The target was a cytoplasmic protein from Bifidobacterium, or possibly one domain of it: MDATDGINNTNTADDADDTDAERERQWIEKTLERLSHSPFRAKFVLSSKDRAYARAKGEVVIASHARDMLRSRVGQAQPEHDGRQTPWKGHPVFTAQHATATCCRGCIAKWHHIPEGRELSDDEINRLADLIMAWITRDLTAHPSLRPGTQTNGSTDSQPNKRTNDQRNPQPGNQPTLF

The starting design was a minibinder of 74 residues: MDKELKKILRAVIKGKIDVEKFFYEAEKFDDELFDIGIEDLGMSASEVMEMLYEIAVSPKNNKKAKERLKKVLK

Structure prediction before any mutation:
Amino acid sequence: MDATDGINNTNTADDADDTDAERERQWIEKTLERLSHSPFRAKFVLSSKDRAYARAKGEVVIASHARDMLRSRVGQAQPEHDGRQTPWKGHPVFTAQHATATCCRGCIAKWHHIPEGRELSDDEINRLADLIMAWITRDLTAHPSLRPGTQTNGSTDSQPNKRTNDQRNPQPGNQPTLF
Amino acid sequence: MDKELKKILRAVIKGKIDVEKFFYEAEKFDDELFDIGIEDLGMSASEVMEMLYEIAVSPKNNKKAKERLKKVLK
């Protein structure tokens, strides 16, 4: 870790970070648009159970799951269970991997132009995880958790003991980095 | 190959299957589709499912993919 980053990068780093973030957002948007033209990729949606799970865990935790699943299941140069490494259901990231074509090395090569036969780099894993999280966020936004009426704001959608907001950890996904 | 899977794959080729029903029916044959993909097609299970779904949605536009699938059904 280099403590001098803050010193050298006062303004220039901020500008570079904004440009990189915008470039990544554009890549994600274009990639999701391309995927929307595939009937197979476009048909995936999260189940109600997986949406509830993703909201309960929150963005930071789900993004960590996405990176871990990419690294452990598809990140090797030749994954041990090639072609079977991503389940069809059981976690919102798995559904998102099929929707974003990040579910196997052949799919990753075809759709995202990252070659098979070598280990995925950390930057590649992070970029694919960002795509996965963008897809999940769009699905959650398109399927709001509330059915109006009852406890939307008021008290406690979150209810357990009220609004303490689930917070004991409460809103794990509502830590500093939010969906 | 399981007789029901053969029936499903032939229906896909003929354009005689609802694509949503296909997805649910094919899921239970995931291991057999994986074996077909690796052994006969050089494709992962997900790639095979993508191909089959595209054939089911637009059978007239996927002639080469249909020909590959017909060879597997021999």

The site combined a largely helical stretch of the target, S38 to K43, a loop bearing G83, R84 and W88, and a patch from C103 to W111. From binder helix 2, F23 and F34 supplied packing, D30 hydrogen-bonded to target W88, and D31 and D35 formed salt bridges with target R84. From helix 3, M49, Y53 and V57 together covered target P39 and F40, while E50 paired with target R41 and K110.

All structures were computed, and each outcome reflects a prediction of interface quality rather than a measurement.

## Design 1

Four binder mutations, F to Y at position 23, E to Y at 27, S to N at 46 and E to Y at 54, ranked lower than the start. F23 had rested against target K43 and F44, and S46 had hydrogen-bonded to target R41. The variant could not be placed reliably, and no single mutation could be blamed.

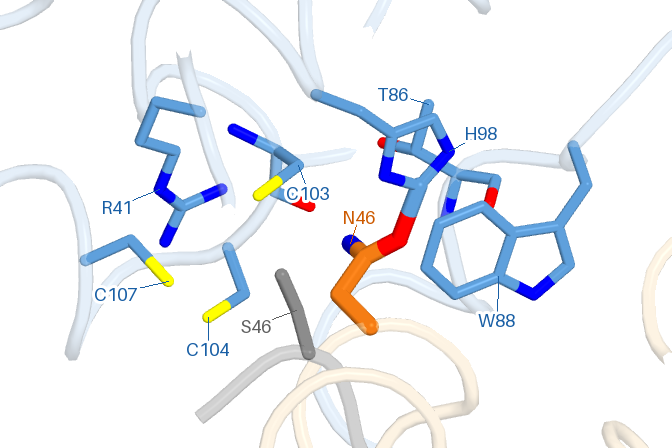
S to N at position 46, with the old side chain gray, the new one orange and target residues, including R41, H98 and C103, blue. The close-ups each come from a single predicted structure, whose polar contacts are dashed; the text goes by what most predictions agree on, which may be fewer bonds.

## Design 2

Predicted affinity fell with E to R at position 27, D to E at 31, E to S at 50 and E to R at 54. No dependable complex emerged. Serine could not reproduce the salt bridges of binder E50, and added arginines may have suited this basic site poorly.

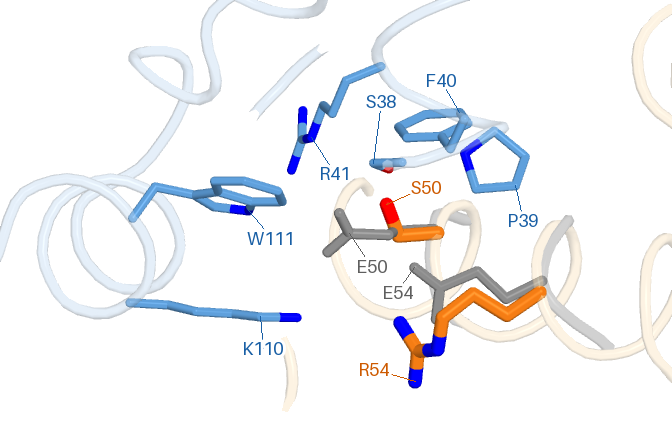
E to S at position 50 and E to R at 54, overlaid on the earlier pose near target S38, R41 and K110.

## Design 3

E to M at position 50, alone, gave a predicted loss. The glutamate had lain against target F40, bridged to R41 and K110, and hydrogen-bonded to W111. Methionine offers length without charge, so the uncertain docking that followed suggested that the carboxylate mattered.

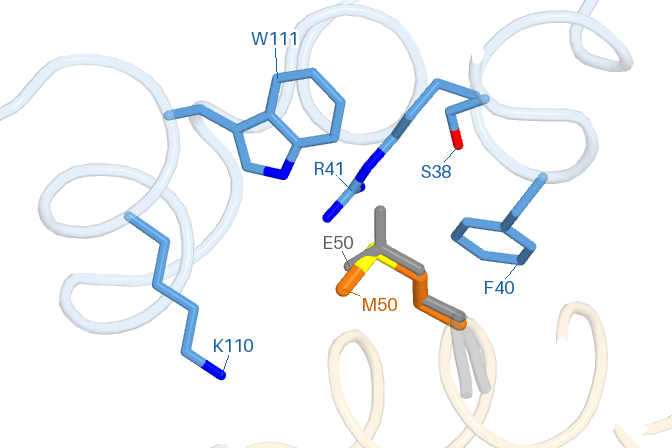
E to M at position 50, beside target F40, R41, K110 and W111.

## Design 4

E to A at position 27 with D to Y at 31 ranked lower. Binder E27 had only grazed target W88 and K89, whereas D31 had paired with target R84. Losing that salt bridge was a plausible cause, though the mutations were not separated and the binder's placement was unresolved.

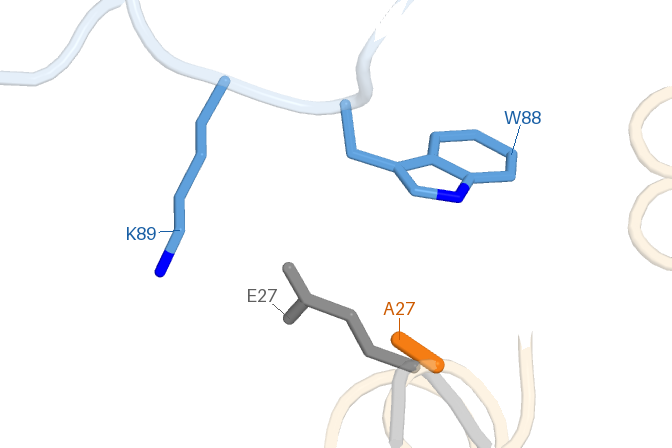
E to A at position 27, overlaid on the earlier pose near target W88 and K89.

## Design 5

E to N at position 54 brought a predicted gain. This helix 3 glutamate had lacked a stable partner, but asparagine hydrogen-bonded to target S38 and the F40 backbone and packed against P39. Its short, neutral amide apparently fitted there, even though binder D35 lost target R84 and binder E50 lost target K110 and W111. This became the working design.

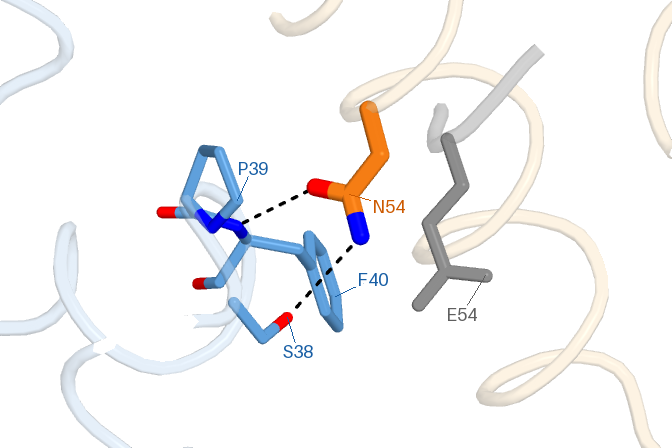
E to N at position 54, beside target S38, P39 and F40.

## Design 6

V to T at position 57 was predicted to diminish binding. Valine had touched target P39, while threonine held no lasting contact, and binder N54 lost its bond to target S38. A hydroxyl in place of a methyl probably made a poorer partner for the nonpolar proline ring.

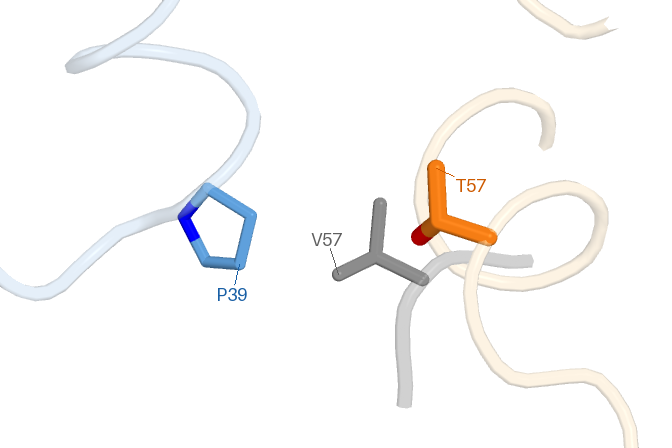
V to T at position 57, beside target P39.

## Design 7

F to E at position 23, E to Y at 27, D to F at 30 and E to S at 47 together ranked lower. The set removed the ring lying against target F40 and K43, a hydrogen-bond partner for W88, and a side chain touching G106 and C107. Without a trustworthy pose, their contributions remained unclear.

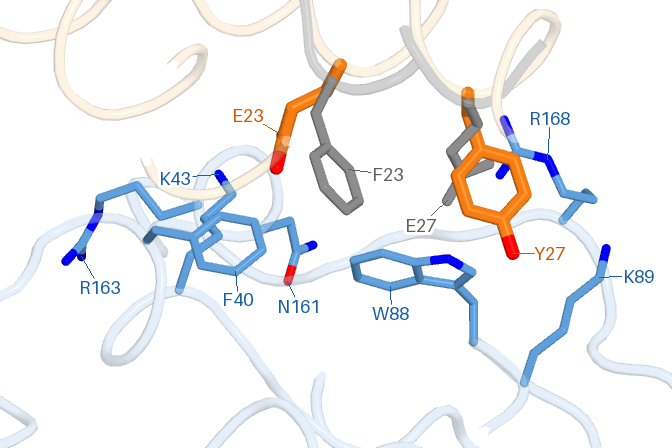
F to E at position 23 and E to Y at 27, near target F40, K43, W88 and K89.

## Design 8

A large predicted loss followed E to P at position 20 with E to L at 50. No reliable arrangement was found. Leucine could not replace the bonds from binder E50 to target S38 and R41. Binder E20 had made no steady contact, but proline may also have disturbed helix 2.

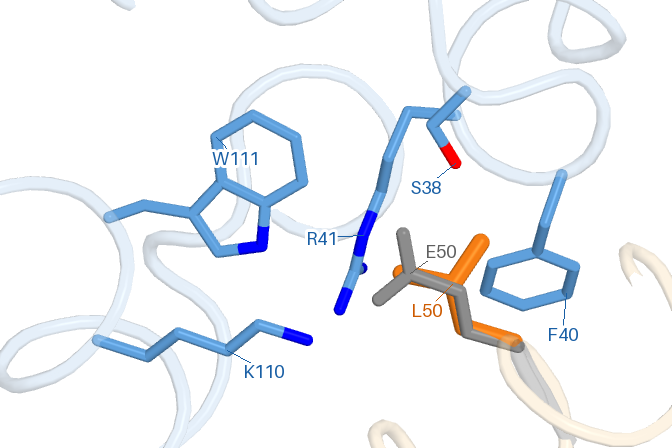
E to L at position 50, overlaid on the earlier pose near target S38, F40 and R41.

## Design 9

With Y to L at position 53, predicted affinity fell sharply. The tyrosine had spanned target P39, F40 and K43, and without it the binder had no well-defined placement. Leucine, although hydrophobic, presumably lacked the reach and flat face to cover that surface.

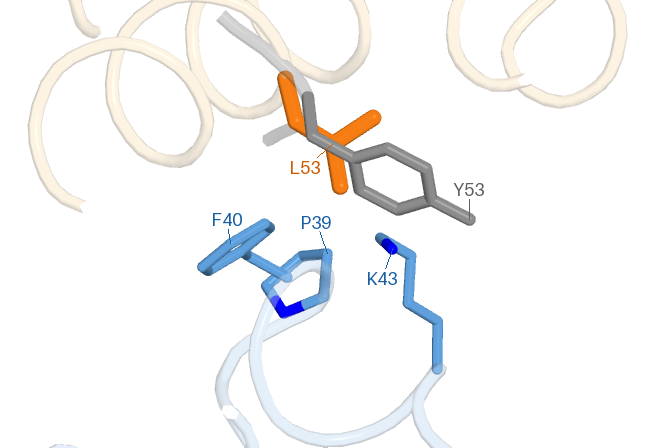
Y to L at position 53, beside target P39, F40 and K43.

## Design 10

A to L at position 45 ranked far higher. At the start of helix 3, alanine had made a backbone hydrogen bond with target G83. Leucine kept it and also reached target W88, probably burying nonpolar surface that a methyl group left open. It joined N54 in the working design.

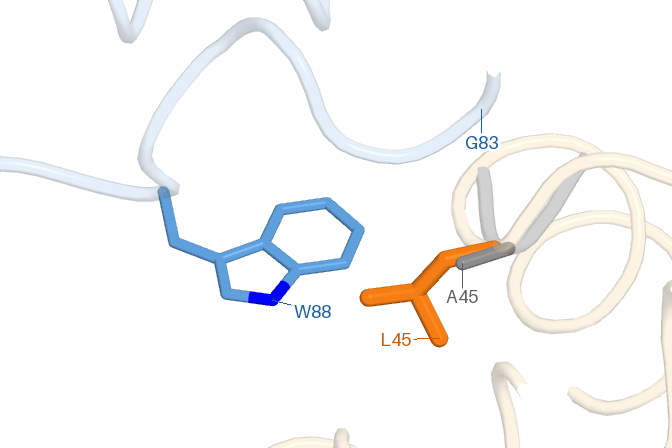
A to L at position 45, beside target G83 and W88.

## Design 11

N to L at position 54 produced a large predicted loss. Leucine still touched target P39 but could not hydrogen-bond to S38 or the F40 backbone. Since the two side chains are similar in size, the value of asparagine seemed to lie in its amide.

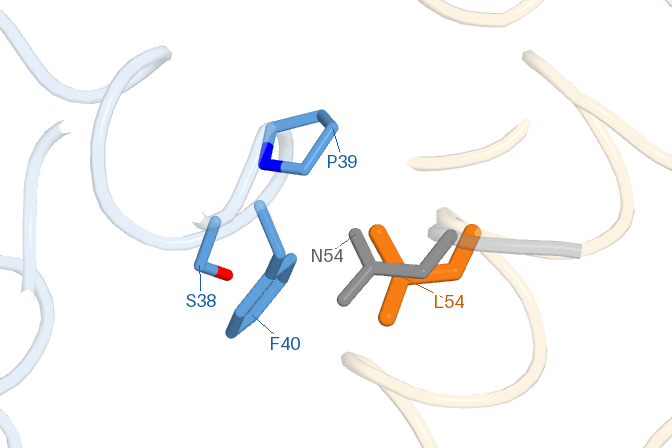
N to L at position 54, beside target S38, P39 and F40.

## Design 12

E to N at position 50 was predicted to diminish binding greatly. Asparagine retained packing against target F40 but lost S38 and R41, and binder N54 also parted from target S38 and P39. Either the missing charge or the shorter reach could have been responsible.

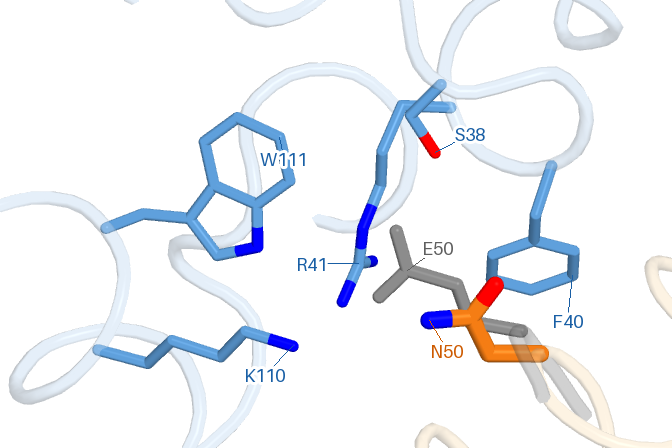
E to N at position 50, beside target S38, F40 and R41.

## Design 13

E to D at position 50 ranked far lower. Aspartate preserved the salt bridge to target R41 and the contact with F40, yet the bond to S38 disappeared, along with the contacts of binder N54. Charge alone was evidently insufficient: glutamate's extra methylene may have let both binder residues engage at once.

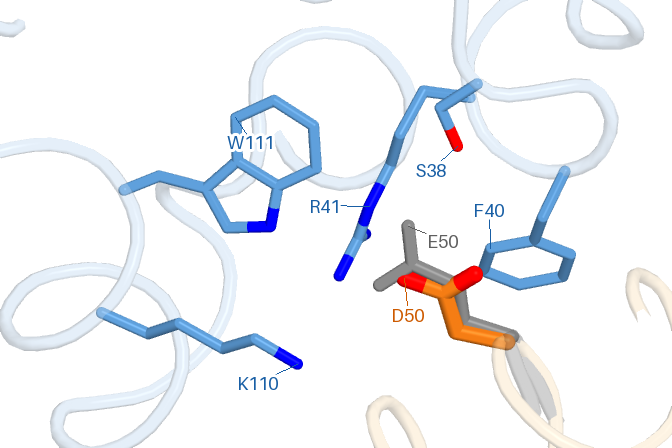
E to D at position 50, beside target S38, F40 and R41.

## Design 14

Predicted affinity rose with D to E at position 30, E to Q at 47, R to L at 68 and K to R at 71. Like their predecessors, E30 hydrogen-bonded to target W88 and Q47 touched target G106, while the two helix 4 positions remained without stable target partners. The contacts did not explain the gain. All four mutations were carried forward.

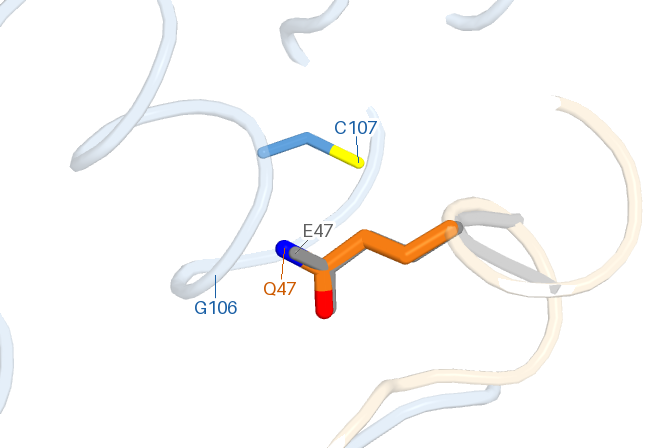
E to Q at position 47, beside target G106 and C107.

## Design 15

E to Q at position 27 with S to N at 46 was predicted to boost binding. Q27 now brushed target W88, and position 46 exchanged a hydrogen bond to target R41 for packing against C103. Binder F34 reached target H81 and E50 regained target W111, while L45 lost its backbone bond to target G83. The binder may have settled differently, but neither mutation could be credited alone. Both entered the working design.

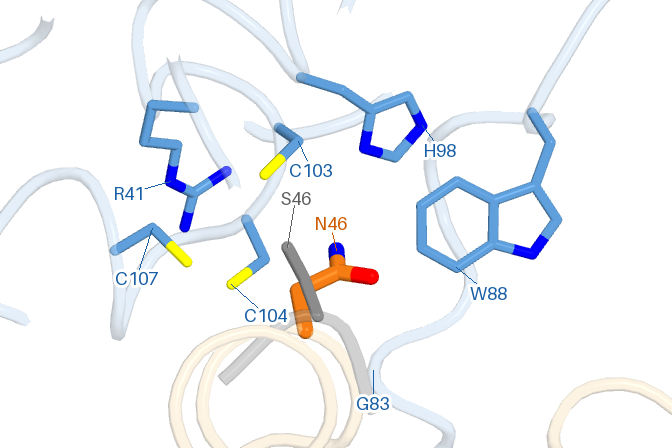
S to N at position 46, near target R41, G83 and C103.

## Design 16

K to E at position 60 left the ranking essentially unchanged. Neither side chain at this binder loop position engaged the target, which probably explained the indifference to charge reversal. The working design kept lysine.

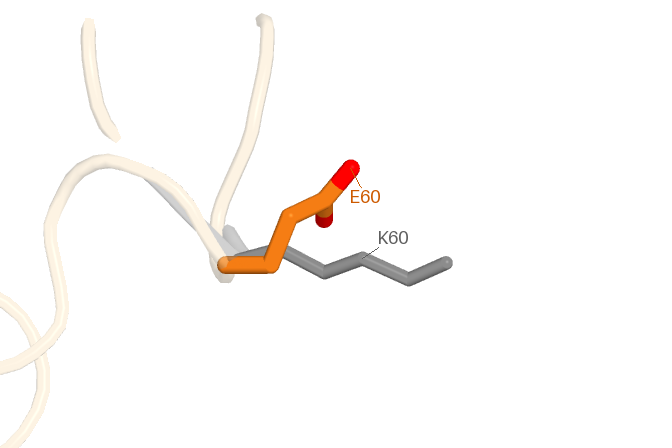
K to E at position 60, with no target residue close enough to be drawn.

## Design 17

Q to M at position 27 with E to Y at 50 made predicted affinity fall steeply. No credible binding mode remained. Binder Q27 had been peripheral, whereas E50 had engaged target S38, F40, R41 and W111. Earlier results made the bulky, uncharged tyrosine the likelier cause, although it was not tested alone.

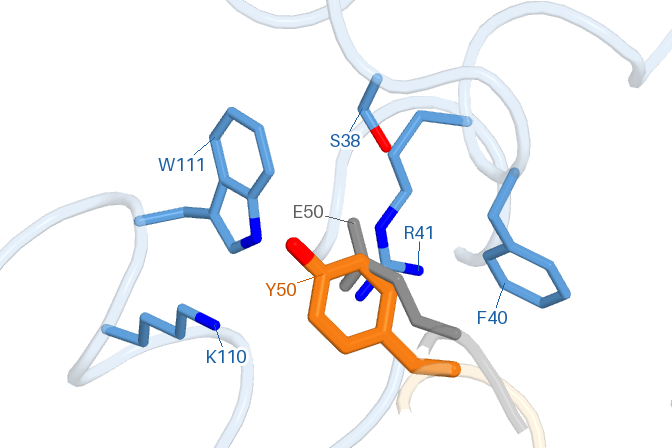
E to Y at position 50, beside target S38, F40, R41 and W111.

## The resulting binder

Design 15 was the best overall, ranking far above the start with a confidently predicted interface. It carried the new residues Q27, E30, L45, N46, Q47, N54, L68 and R71.

Its sequence was: MDKELKKILRAVIKGKIDVEKFFYEAQKFEDELFDIGIEDLGMSLNQVMEMLYNIAVSPKNNKKAKELLKRVLK

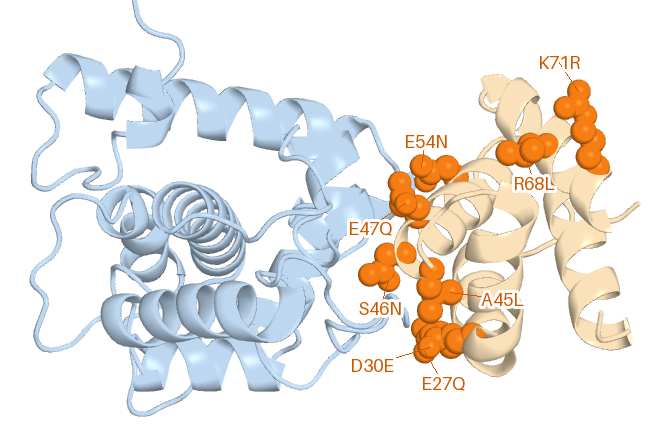
The final complex, with the target pale blue, the binder pale orange and side chains that differ from the start as orange spheres.

The predictions favored a binder whose helix 3 matched target S38 to R41 with polar groups of suitable reach. Glutamate at position 50 bridged to target R41 and bonded to S38 and W111, and asparagine at 54 bonded to target S38 and the F40 backbone. Around them, the predictions favored packing: tyrosine at 53 across target P39, F40 and K43, valine at 57 against target P39, and leucine at 45, which first met target W88 and finally lay against R84.

Binder F23 and M49 covered target F40 and W88, and the acids at 20, 30 and 31 met target K43, W88 and R84 respectively, though none of these positions was tested singly. The predictions argued against shortening or neutralizing binder E50, replacing the amide at 54 or the ring at 53 with leucine, and introducing a hydroxyl at 57.